Antibody side-chain swaps against a bacterial sugar transporter subunit

The target is PTS sugar transporter subunit IIA: MNLSEFMKEELIFLNVHVKDKEDLFKHIVDSMAEYRLIEEPASFLEELMQRENKASTFIGRGIALPHTRTLYVESPIIAFARLDNPISFSQNPQDAVRLVFLMGTPKSDPNTYLKILADLCAQLRDNDFRDQLMNVEERKQVLRMLAN

The starting antibody Fv, numbered sequentially along its heavy (H:) and light (L:) chains, is: VH: EVQLQESGPSLVKPSQTLSLTCSVTGDTDTYSNLSWIRKFPGNKLEYMGYISYNGDTNYHPSLKSRISITRDTSKNQYYLQLNSVTTEDTATYYCARRNLKYWGQGTSVTVSS VL: DIVLTQSPATLSVTPGDSVSLSCRASQSVEIGLHWYQQKSHESPRLLIKYAKKLESGIPSRFSGSGSGTDFTLSINSVETEDFGMYFCQQRLSSPTTFGGGTKLEIK

Structure prediction before any mutation:
Amino acid sequence: MNLSEFMKEELIFLNVHVKDKEDLFKHIVDSMAEYRLIEEPASFLEELMQRENKASTFIGRGIALPHTRTLYVESPIIAFARLDNPISFSQNPQDAVRLVFLMGTPKSDPNTYLKILADLCAQLRDNDFRDQLMNVEERKQVLRMLAN
Amino acid sequence: EVQLQESGPSLVKPSQTLSLTCSVTGDTDTYSNLSWIRKFPGNKLEYMGYISYNGDTNYHPSLKSRISITRDTSKNQYYLQLNSVTTEDTATYYCARRNLKYWGQGTSVTVSS
Amino acid sequence: DIVLTQSPATLSVTPGDSVSLSCRASQSVEIGLHWYQQKSHESPRLLIKYAKKLESGIPSRFSGSGSGTDFTLSINSVETEDFGMYFCQQRLSSPTTFGGGTKLEIK
């Protein structure tokens, strides 16, 4: 599927420096709120943190996929962050994360959530795709990479 | 400020196609769905369906065989087509945006021979 | 489909009275229940979102409560401008549905 349809260039962050996952989530959620892409930003952030704390979204290879099915988005929205400093998403400090895809999906459309997650995980298995994400210098290039 | 305006015929004959336009102004948000809702005589509201910001549609099951929602993003216009209308389709038709926060004024449509 | 049942169908009151309008869902909608007012010849106006969150610009005499299946819209000291139709709406589950409405009218 074309994942770039769920992404906005303003939610692509290529040089992120944050102290922990809560700091990262707040950074992204504040931007979503600035562009009016979500309702109730504080509640949305709380949902993300609760979901992440219940079971880490770290999937290995320096990648985390924080997400929530929520009342607070009309349609799926995906943000991408590349971290300058790795941070831990799990209780294992050796599980450092550099690439983050943060997603909000409508509770009213549960099937789209599963399709997005499955497609994103499939693309992230490709070593060349991950290397391109680590080296990309333009936000629009991230959109083009996810267009297919 | 977001403003919506419905337009189209006020009278349609049975078996014809009802075609309405929603013009949206003042909205720079590209991630909002556009919904169509109708109110029947007797004040009953029916959610007809939406077109998402990526062009996907979702229709009320009772209308699925007759309804089409489309858009022209260059004009910021959205279109409703309802085929094979009957007198039971007589209603006031609204478009709405941002989780039904912003509504148009509505356009009254009568289906009569 | 989730059916929303509003009661009473009609509520006749005098300005200054306090009233409660009920919306019952056929299955849980969590907090995904919203309230609208529609006066004659006007478009629906969003009053309460997410069961209890007052929309900007709505007078504080309006409040919402409930979660799951049972919801209430309350109007403390009804004013003459409050007469009209009130609808609940859920967006938790597709298709989106409305309640049948409660007419608030002058006694």
């Amino acid at each position: 599927m074309n994942l770039s349809e769920f992404m906005k260039e303003e939610l692509i962050f290529l040089n992120v420096h944050v102290k922990d996952k809560e700091d990262l989530f707040k950074h992204i959620v504040d931007s979503m709120a600035e562009y009016r892409l979500i309702e109730e930003p504080a509640s949305f952030l709380e949902e993300l943190m609760q979901r992440e704390n219940k079971a880490s979204t770290f999937i290995g290879r320096g990648i985390a996929l924080p997400h929530t099915r929520t009342l607070y988005v009309e349609s799926p929205i995906i943000a991408f962050a590349r971290l300058d400093n790795p941070i831990s998403f799990s209780q294992n400090p050796q599980d450092a994360v550099r690439l983050v895809f943060l997603m909000g999906t409508p509770k009213s459309d549960p099937n789209t959530y599963l399709k997005i997650l499955a497609d994103l995980c499939a693309q992230l298995r490709d070593n060349d795709f991950r290397d391109q994400l680590m080296n990309v210098e333009e936000r629009k290039q991230v959109l083009r990479m996810l267009a297919n | 400020e977001v403003q919506l305006q419905e337009s189209g015929p006020s009278l349609v004959k049975p078996s014809q196609t009802l075609s309405l336009t929603c013009s949206v102004t003042g909205d720079t948000d590209t991630y909002s769905n556009l919904s169509w809702i109708r109110k029947f005589p007797g004040n009953k509201l029916e959610y007809m369906g939406y077109i998402s910001y990526n062009g996907d549609t979702n229709y009320h099951p009772s209308l699925k065989s007759r309804i089409s929602i489309t858009r022209d993003t260059s004009k910021n216009q959205y279109y409703l087509q309802l085929n094979s209308v009957t007198t039971e389709d007589t209603a006031t038709y609204y478009c709405a945006r941002r989780n039904l926060k912003y509504w148009g004024q509505g356009t009254s449509v009568t289906v009569s021979s | 489909d989730i059916v929303l049942t509003q009661s009473p169908a009609t509520l006749s009151v005098t300005p200054g009275d306090s009233v409660s309008l009920s919306c019952r869902a056929s299955q849980s909608v969590e907090i995904g229940l919203h309230w609208y007012q529609q006066k004659s010849h006007e478009s629906p106006r969003l009053l309460i979102k997410y069961a209890k969150k007052l929309e900007s610009g709505i007078p504080s005499r309006f409040s919402g409560s409930g979660s799951g299946t049972d919801f209430t819209l309350s109007i403390n000291s009804v004013e003459t401008e409050d007469f009209g139709m009130y609808f609940c709406q859920q967006r938790l589950s597709s298709p989106t549905t409305f309640g049948g409405g409660t007419k608030l009218e002058i006694k």

Every structure and outcome here is a computer prediction, and none has been measured.

Is a variant with H:threonine 30 to valine and H:asparagine 33 to tyrosine going to bind worse than the starting baseline? In CDR-H1, H:Thr30 has no steady contact, while H:Asn33 hydrogen-bonds to the target's Glu74 and Ser75.

Result: Yes, far worse, by prediction. No reliable bound arrangement emerges. Tyrosine may be too bulky here, though the swaps cannot be separated.

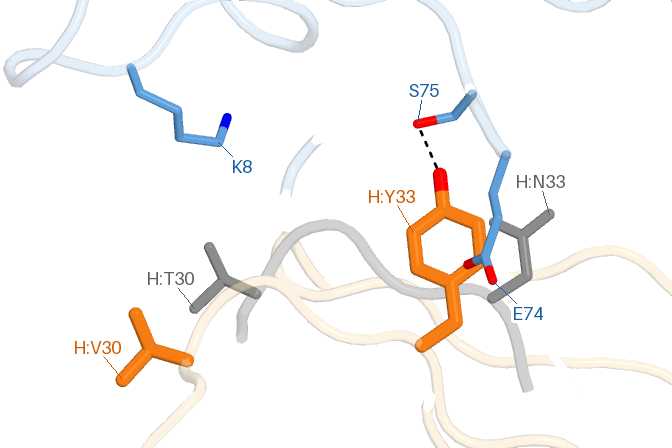
H:asparagine 33 to tyrosine and H:threonine 30 to valine near the target's Lys8, Glu74 and Ser75, with old side chains gray, new ones orange and target residues blue. Throughout, dashed lines are the polar contacts of just the one model drawn; the text counts only contacts that most of the models share.

How do H:tyrosine 31 to phenylalanine and H:asparagine 33 to histidine change affinity? H:Tyr31 rests against the target's Lys8, Leu37 and Ile77 and hydrogen-bonds to the backbone of Met7 and Lys8. H:Asn33 holds Glu74 and Ser75.

Result: They probably raise it, and both enter the baseline. H:Phe31 trades those hydrogen bonds for packing against Phe6 and Met7 and a backbone bond to Ser75. H:His33 lets go of Ser75 but adds a bond to Glu74's backbone, and CDR-H2 reaches Glu5. A plain ring may suit this largely greasy patch, but either swap could be responsible.

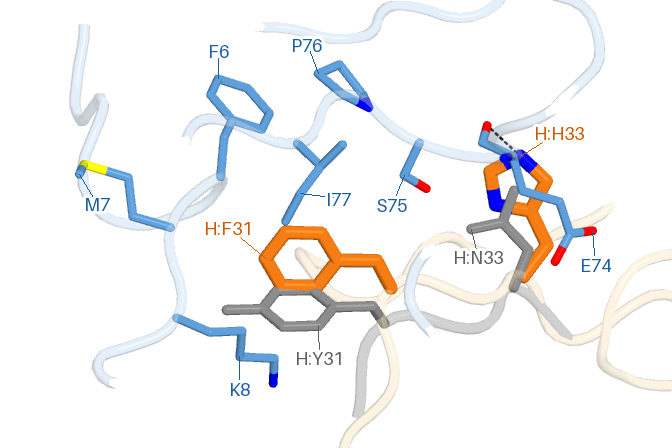
H:tyrosine 31 to phenylalanine and H:asparagine 33 to histidine, with the target's Phe6, Met7, Lys8, Glu74 and Ser75.

Is a variant with H:phenylalanine 31 to glutamine and H:histidine 33 to lysine a stronger binder? The old residues cover the Phe6 patch and hold Glu74, respectively.

Result: No, it is predicted to be much weaker. H:Gln31 hydrogen-bonds to Lys8 but loses Phe6, Met7 and Ile77. H:Lys33 keeps its hold on Glu74, although neighbouring H:Ser32 does not. Lost hydrophobic packing is a plausible contributor.

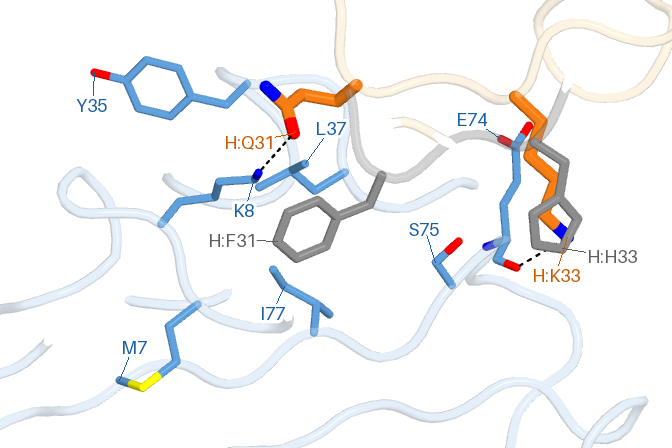
H:phenylalanine 31 to glutamine and H:histidine 33 to lysine, with the target's Met7, Lys8, Leu37, Glu74 and Ile77.

Would you expect L:lysine 52 to asparagine and L:leucine 92 to phenylalanine to destabilise the complex? L:Lys52 in CDR-L2 has no lasting contact, and L:Leu92 in CDR-L3 lies against the target's Leu71 and Lys107.

Result: No, stability likely stays the same, and so does the baseline. L:Asn52 remains unengaged and L:Phe92 meets the same partners, so the larger ring seems to add little.

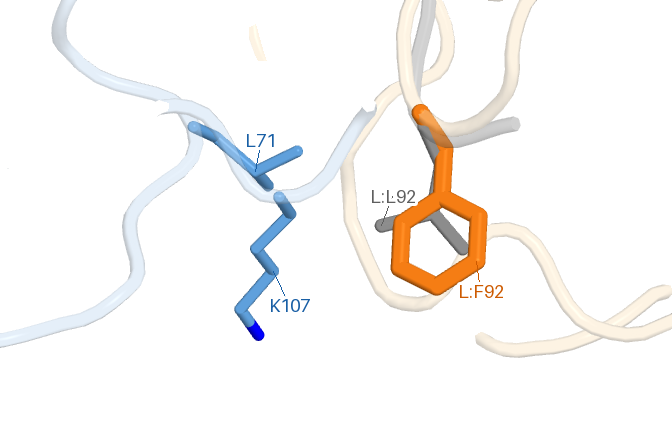
L:leucine 92 to phenylalanine beside the target's Leu71 and Lys107.

In what direction, if any, would H:histidine 33 to arginine move binding? The histidine nestles against the target's Glu74, with hydrogen bonds that include one to its backbone.

Result: Downward, in the prediction. Arginine still touches Glu74 but loses one of those bonds and forms no salt bridge. A compact polar group apparently fits better than a long positive one.

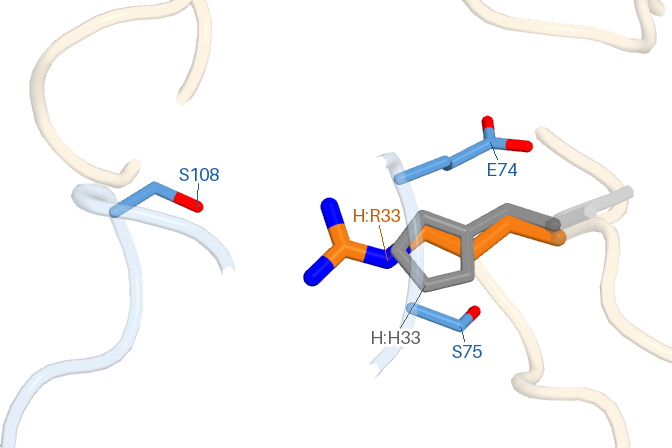
H:histidine 33 to arginine, with the target's Glu74, Ser75 and Ser108.

Is the L:tyrosine 50 to asparagine variant going to bind worse? This CDR-L2 ring touches the target's Glu39, Glu40, Leu71 and Tyr72, hydrogen-bonding to Glu39 and the Leu71 backbone.

Result: Yes, it is expected to bind far worse. Asparagine offers only a hydrogen bond to Glu40, and L:Lys49 loses its salt bridge there. The broad ring probably both bridges two target loops and supports its neighbours.

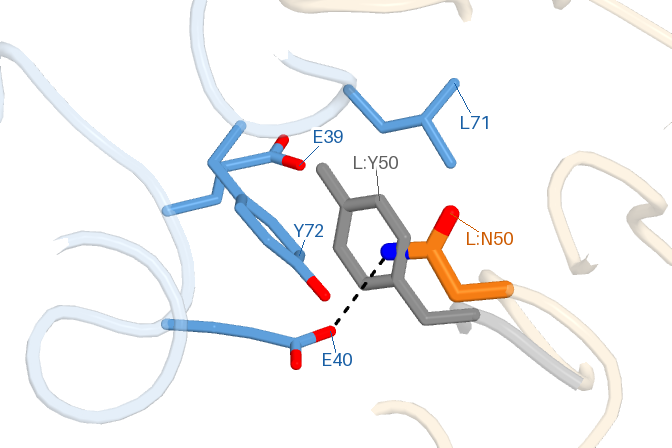
L:tyrosine 50 to asparagine, with the target's Glu39, Glu40, Leu71 and Tyr72.

How do H:phenylalanine 31 to tryptophan and H:asparagine 99 to arginine change affinity? H:Phe31 covers the Phe6 patch, while H:Asn99 in CDR-H3 hydrogen-bonds to the target's Glu39 and, through its own backbone, Glu74.

Result: They probably leave it unchanged, and neither is kept. Tryptophan covers the same residues without the Ser75 bond. Arginine forms a salt bridge with Glu39 and reaches Tyr72 and Val73. Both may be tolerated, or a gain may cancel a loss.

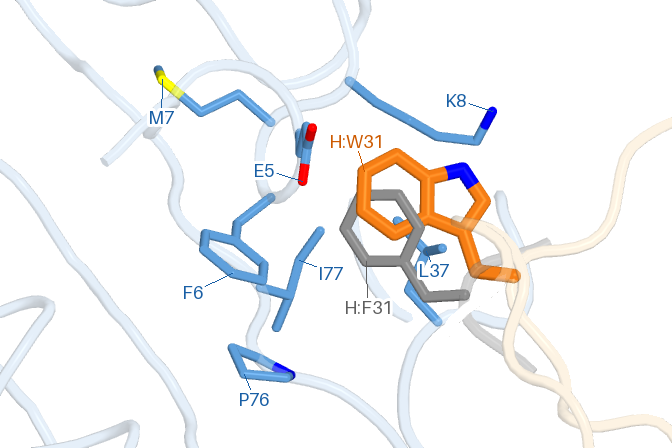
H:phenylalanine 31 to tryptophan among the target's Phe6, Met7, Lys8, Leu37 and Ile77.

Is a variant with H:phenylalanine 31 to leucine and L:glutamate 30 to aspartate a stronger binder? H:Phe31 spans the target's Phe6, Met7, Lys8, Leu37 and Ile77, and L:Glu30 in CDR-L1 pairs with Lys107.

Result: No, modelled binding is much weaker. Aspartate preserves the salt bridge, but leucine loses Phe6, Met7 and the Ser75 bond. As glutamine also hinted, this patch seems to need an aromatic ring, though neither was tested alone.

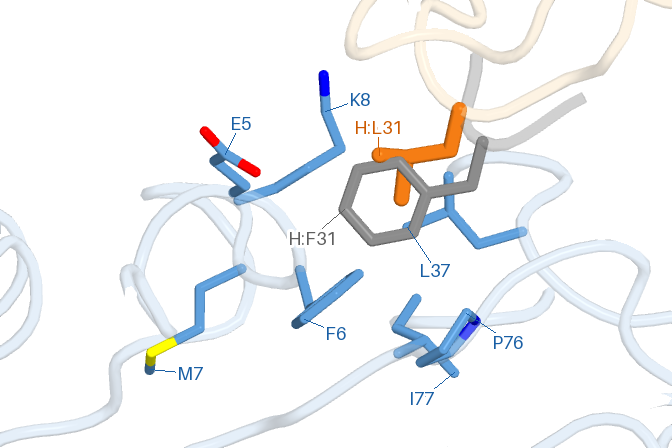
H:phenylalanine 31 to leucine, with the target's Phe6, Met7, Lys8, Leu37 and Ile77.

Would you expect H:histidine 33 to phenylalanine and H:tyrosine 53 to phenylalanine to destabilise the complex? H:His33 holds the target's Glu74. H:Tyr53 in CDR-H2 touches Glu5, Phe6 and Ser75 and hydrogen-bonds to the Glu5 backbone.

Result: Yes, it is likely destabilised severely. The modelling finds no dependable placement for the antibody. Both swaps remove hydrogen-bonding groups, and the earlier tyrosine variant also casts suspicion on six-membered rings at H:33.

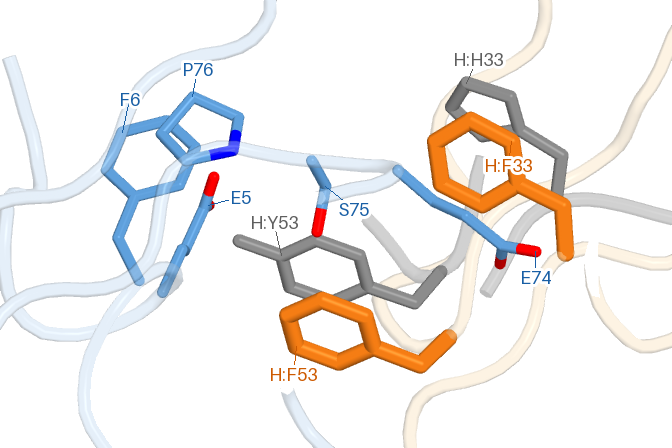
H:histidine 33 and H:tyrosine 53 each to phenylalanine, with the target's Glu5, Phe6, Glu74 and Ser75.

In what direction, if any, would H:asparagine 99 to methionine move binding? The asparagine hydrogen-bonds to the target's Glu39 and sits against Glu74.

Result: Upward, by prediction, and methionine joins the baseline. It gives up the Glu39 bond but lies along Glu39, Tyr72, Val73 and Glu74, keeping the backbone bond to Glu74. Extra packing likely helps. Arginine reached as far without a net gain, perhaps because of its charge or the accompanying tryptophan.

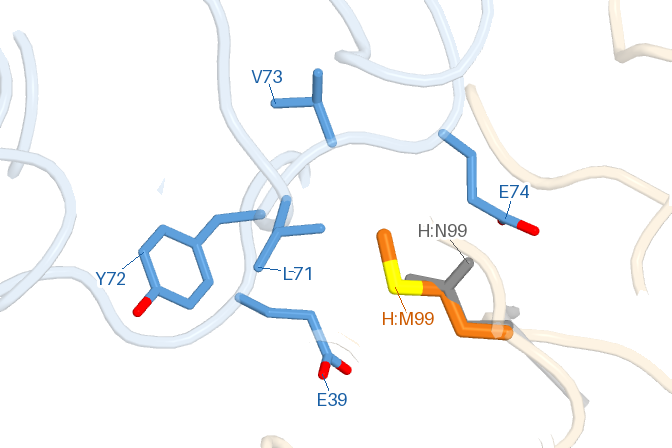
H:asparagine 99 to methionine, with the target's Glu39, Tyr72, Val73 and Glu74.

Is the H:aspartate 29 to asparagine variant going to bind worse? This CDR-H1 aspartate only grazes the target's Arg36.

Result: No, predicted binding is about equal, and the baseline stands. Asparagine adds a hydrogen bond to the Arg36 backbone, which may merely replace one with water.

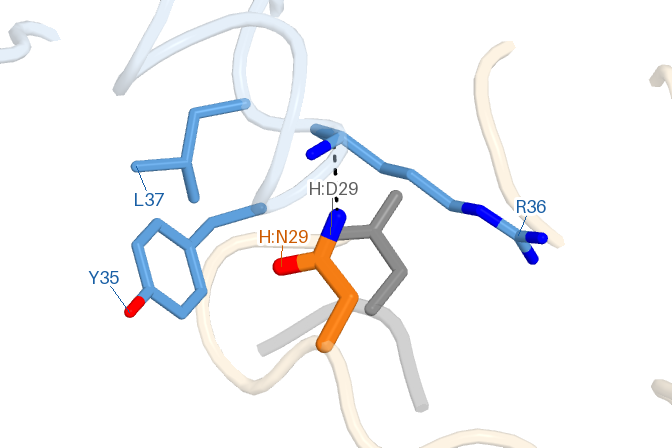
H:aspartate 29 to asparagine near the target's Tyr35, Arg36 and Leu37.

How do H:tyrosine 53 to histidine and L:serine 94 to asparagine change affinity? H:Tyr53 touches the target's Ser75 and bonds to the Glu5 backbone, while L:Ser94 in CDR-L3 just brushes Ser108.

Result: They probably raise it, and both are carried forward. H:His53 keeps the Glu5 bond, leans on Phe6 and hydrogen-bonds to Ser75. L:Asn94 bonds to the Ser108 backbone, and L:Lys49 gains a salt bridge with Glu39. Better-placed polar groups may explain the gain, which cannot be assigned to either swap.

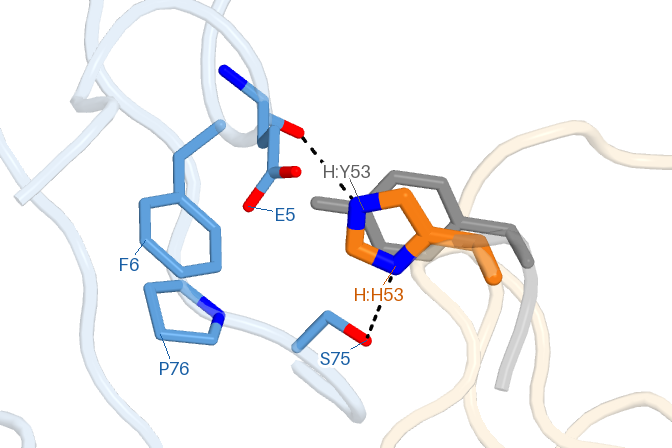
H:tyrosine 53 to histidine, with the target's Glu5, Phe6 and Ser75.

Is the L:leucine 92 to phenylalanine variant, now alone, a stronger binder? Leucine still contacts the target's Leu71 and Lys107.

Result: No, it is predicted to bind about as well, so leucine stays. The ring keeps Lys107 but loses Leu71, suggesting that an exact fit matters little here.

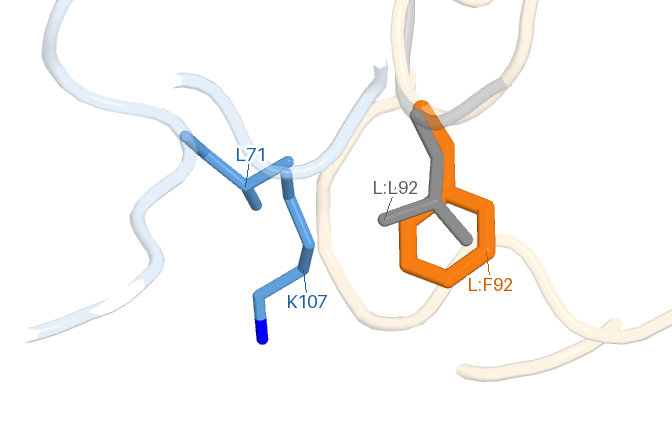
L:leucine 92 to phenylalanine, with the target's Leu71 and Lys107.

Would you expect H:threonine 30 to serine and L:lysine 52 to threonine to destabilise the complex? H:Thr30 scarcely reaches the target's Lys8, and L:Lys52 has no regular partner.

Result: No, stability likely stays the same, and neither is adopted. The replacements are just as uninvolved, presumably because both positions are peripheral.

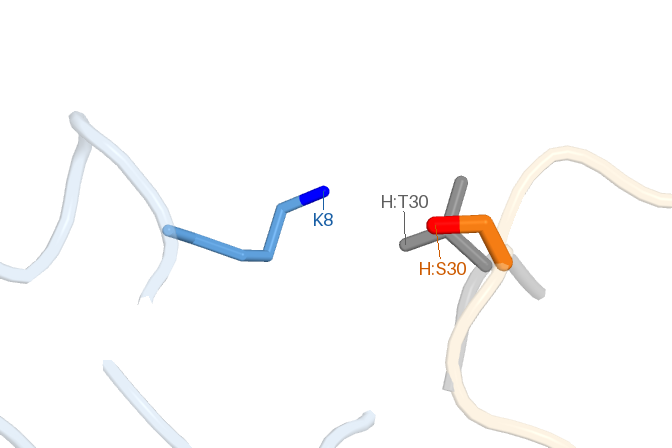
H:threonine 30 to serine near the target's Lys8.

The best design carries H:Phe31, H:His33, H:His53, H:Met99 and L:Asn94, and is predicted, with a confidently modelled interface, to bind far better than the start: VH: EVQLQESGPSLVKPSQTLSLTCSVTGDTDTFSHLSWIRKFPGNKLEYMGYISHNGDTNYHPSLKSRISITRDTSKNQYYLQLNSVTTEDTATYYCARRMLKYWGQGTSVTVSS VL: DIVLTQSPATLSVTPGDSVSLSCRASQSVEIGLHWYQQKSHESPRLLIKYAKKLESGIPSRFSGSGSGTDFTLSINSVETEDFGMYFCQQRLSNPTTFGGGTKLEIK

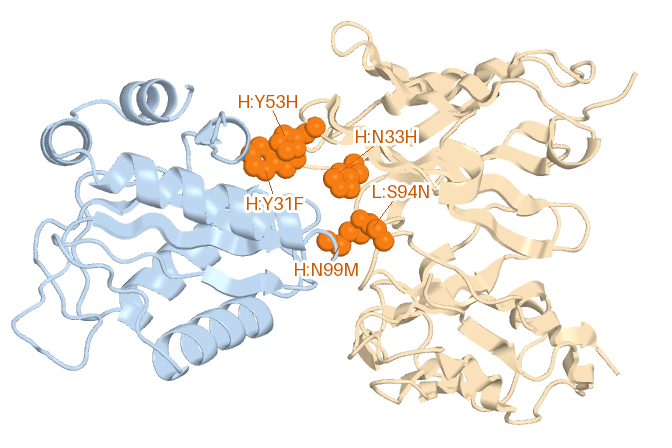
The final complex, with the target pale blue, the antibody pale orange and changed side chains as orange spheres.

So what does this target want? The predictions favor aromatic rings at two places: phenylalanine at H:31 against the target's Phe6, Met7, Lys8, Leu37 and Ile77, and tyrosine at L:50 across Glu39, Glu40, Leu71 and Tyr72. They favor a compact hydrogen-bonding residue such as histidine at H:33 beside Glu74, and methionine at H:99 along Val73. Histidine at H:53 and asparagine at L:94 are favored as a pair, bonding to Glu5, Ser75 and Ser108. Salt bridges from L:Lys49, L:Lys53 and L:Glu30 complement the target's Glu39, Glu40 and Lys107.

The predictions argue against shrinking L:50 or putting arginine at H:33. On evidence from paired swaps, they also discourage non-aromatic residues at H:31 and lysine, phenylalanine or tyrosine at H:33. Little gain appears from the swaps tried at H:29, H:30, L:52 and L:92.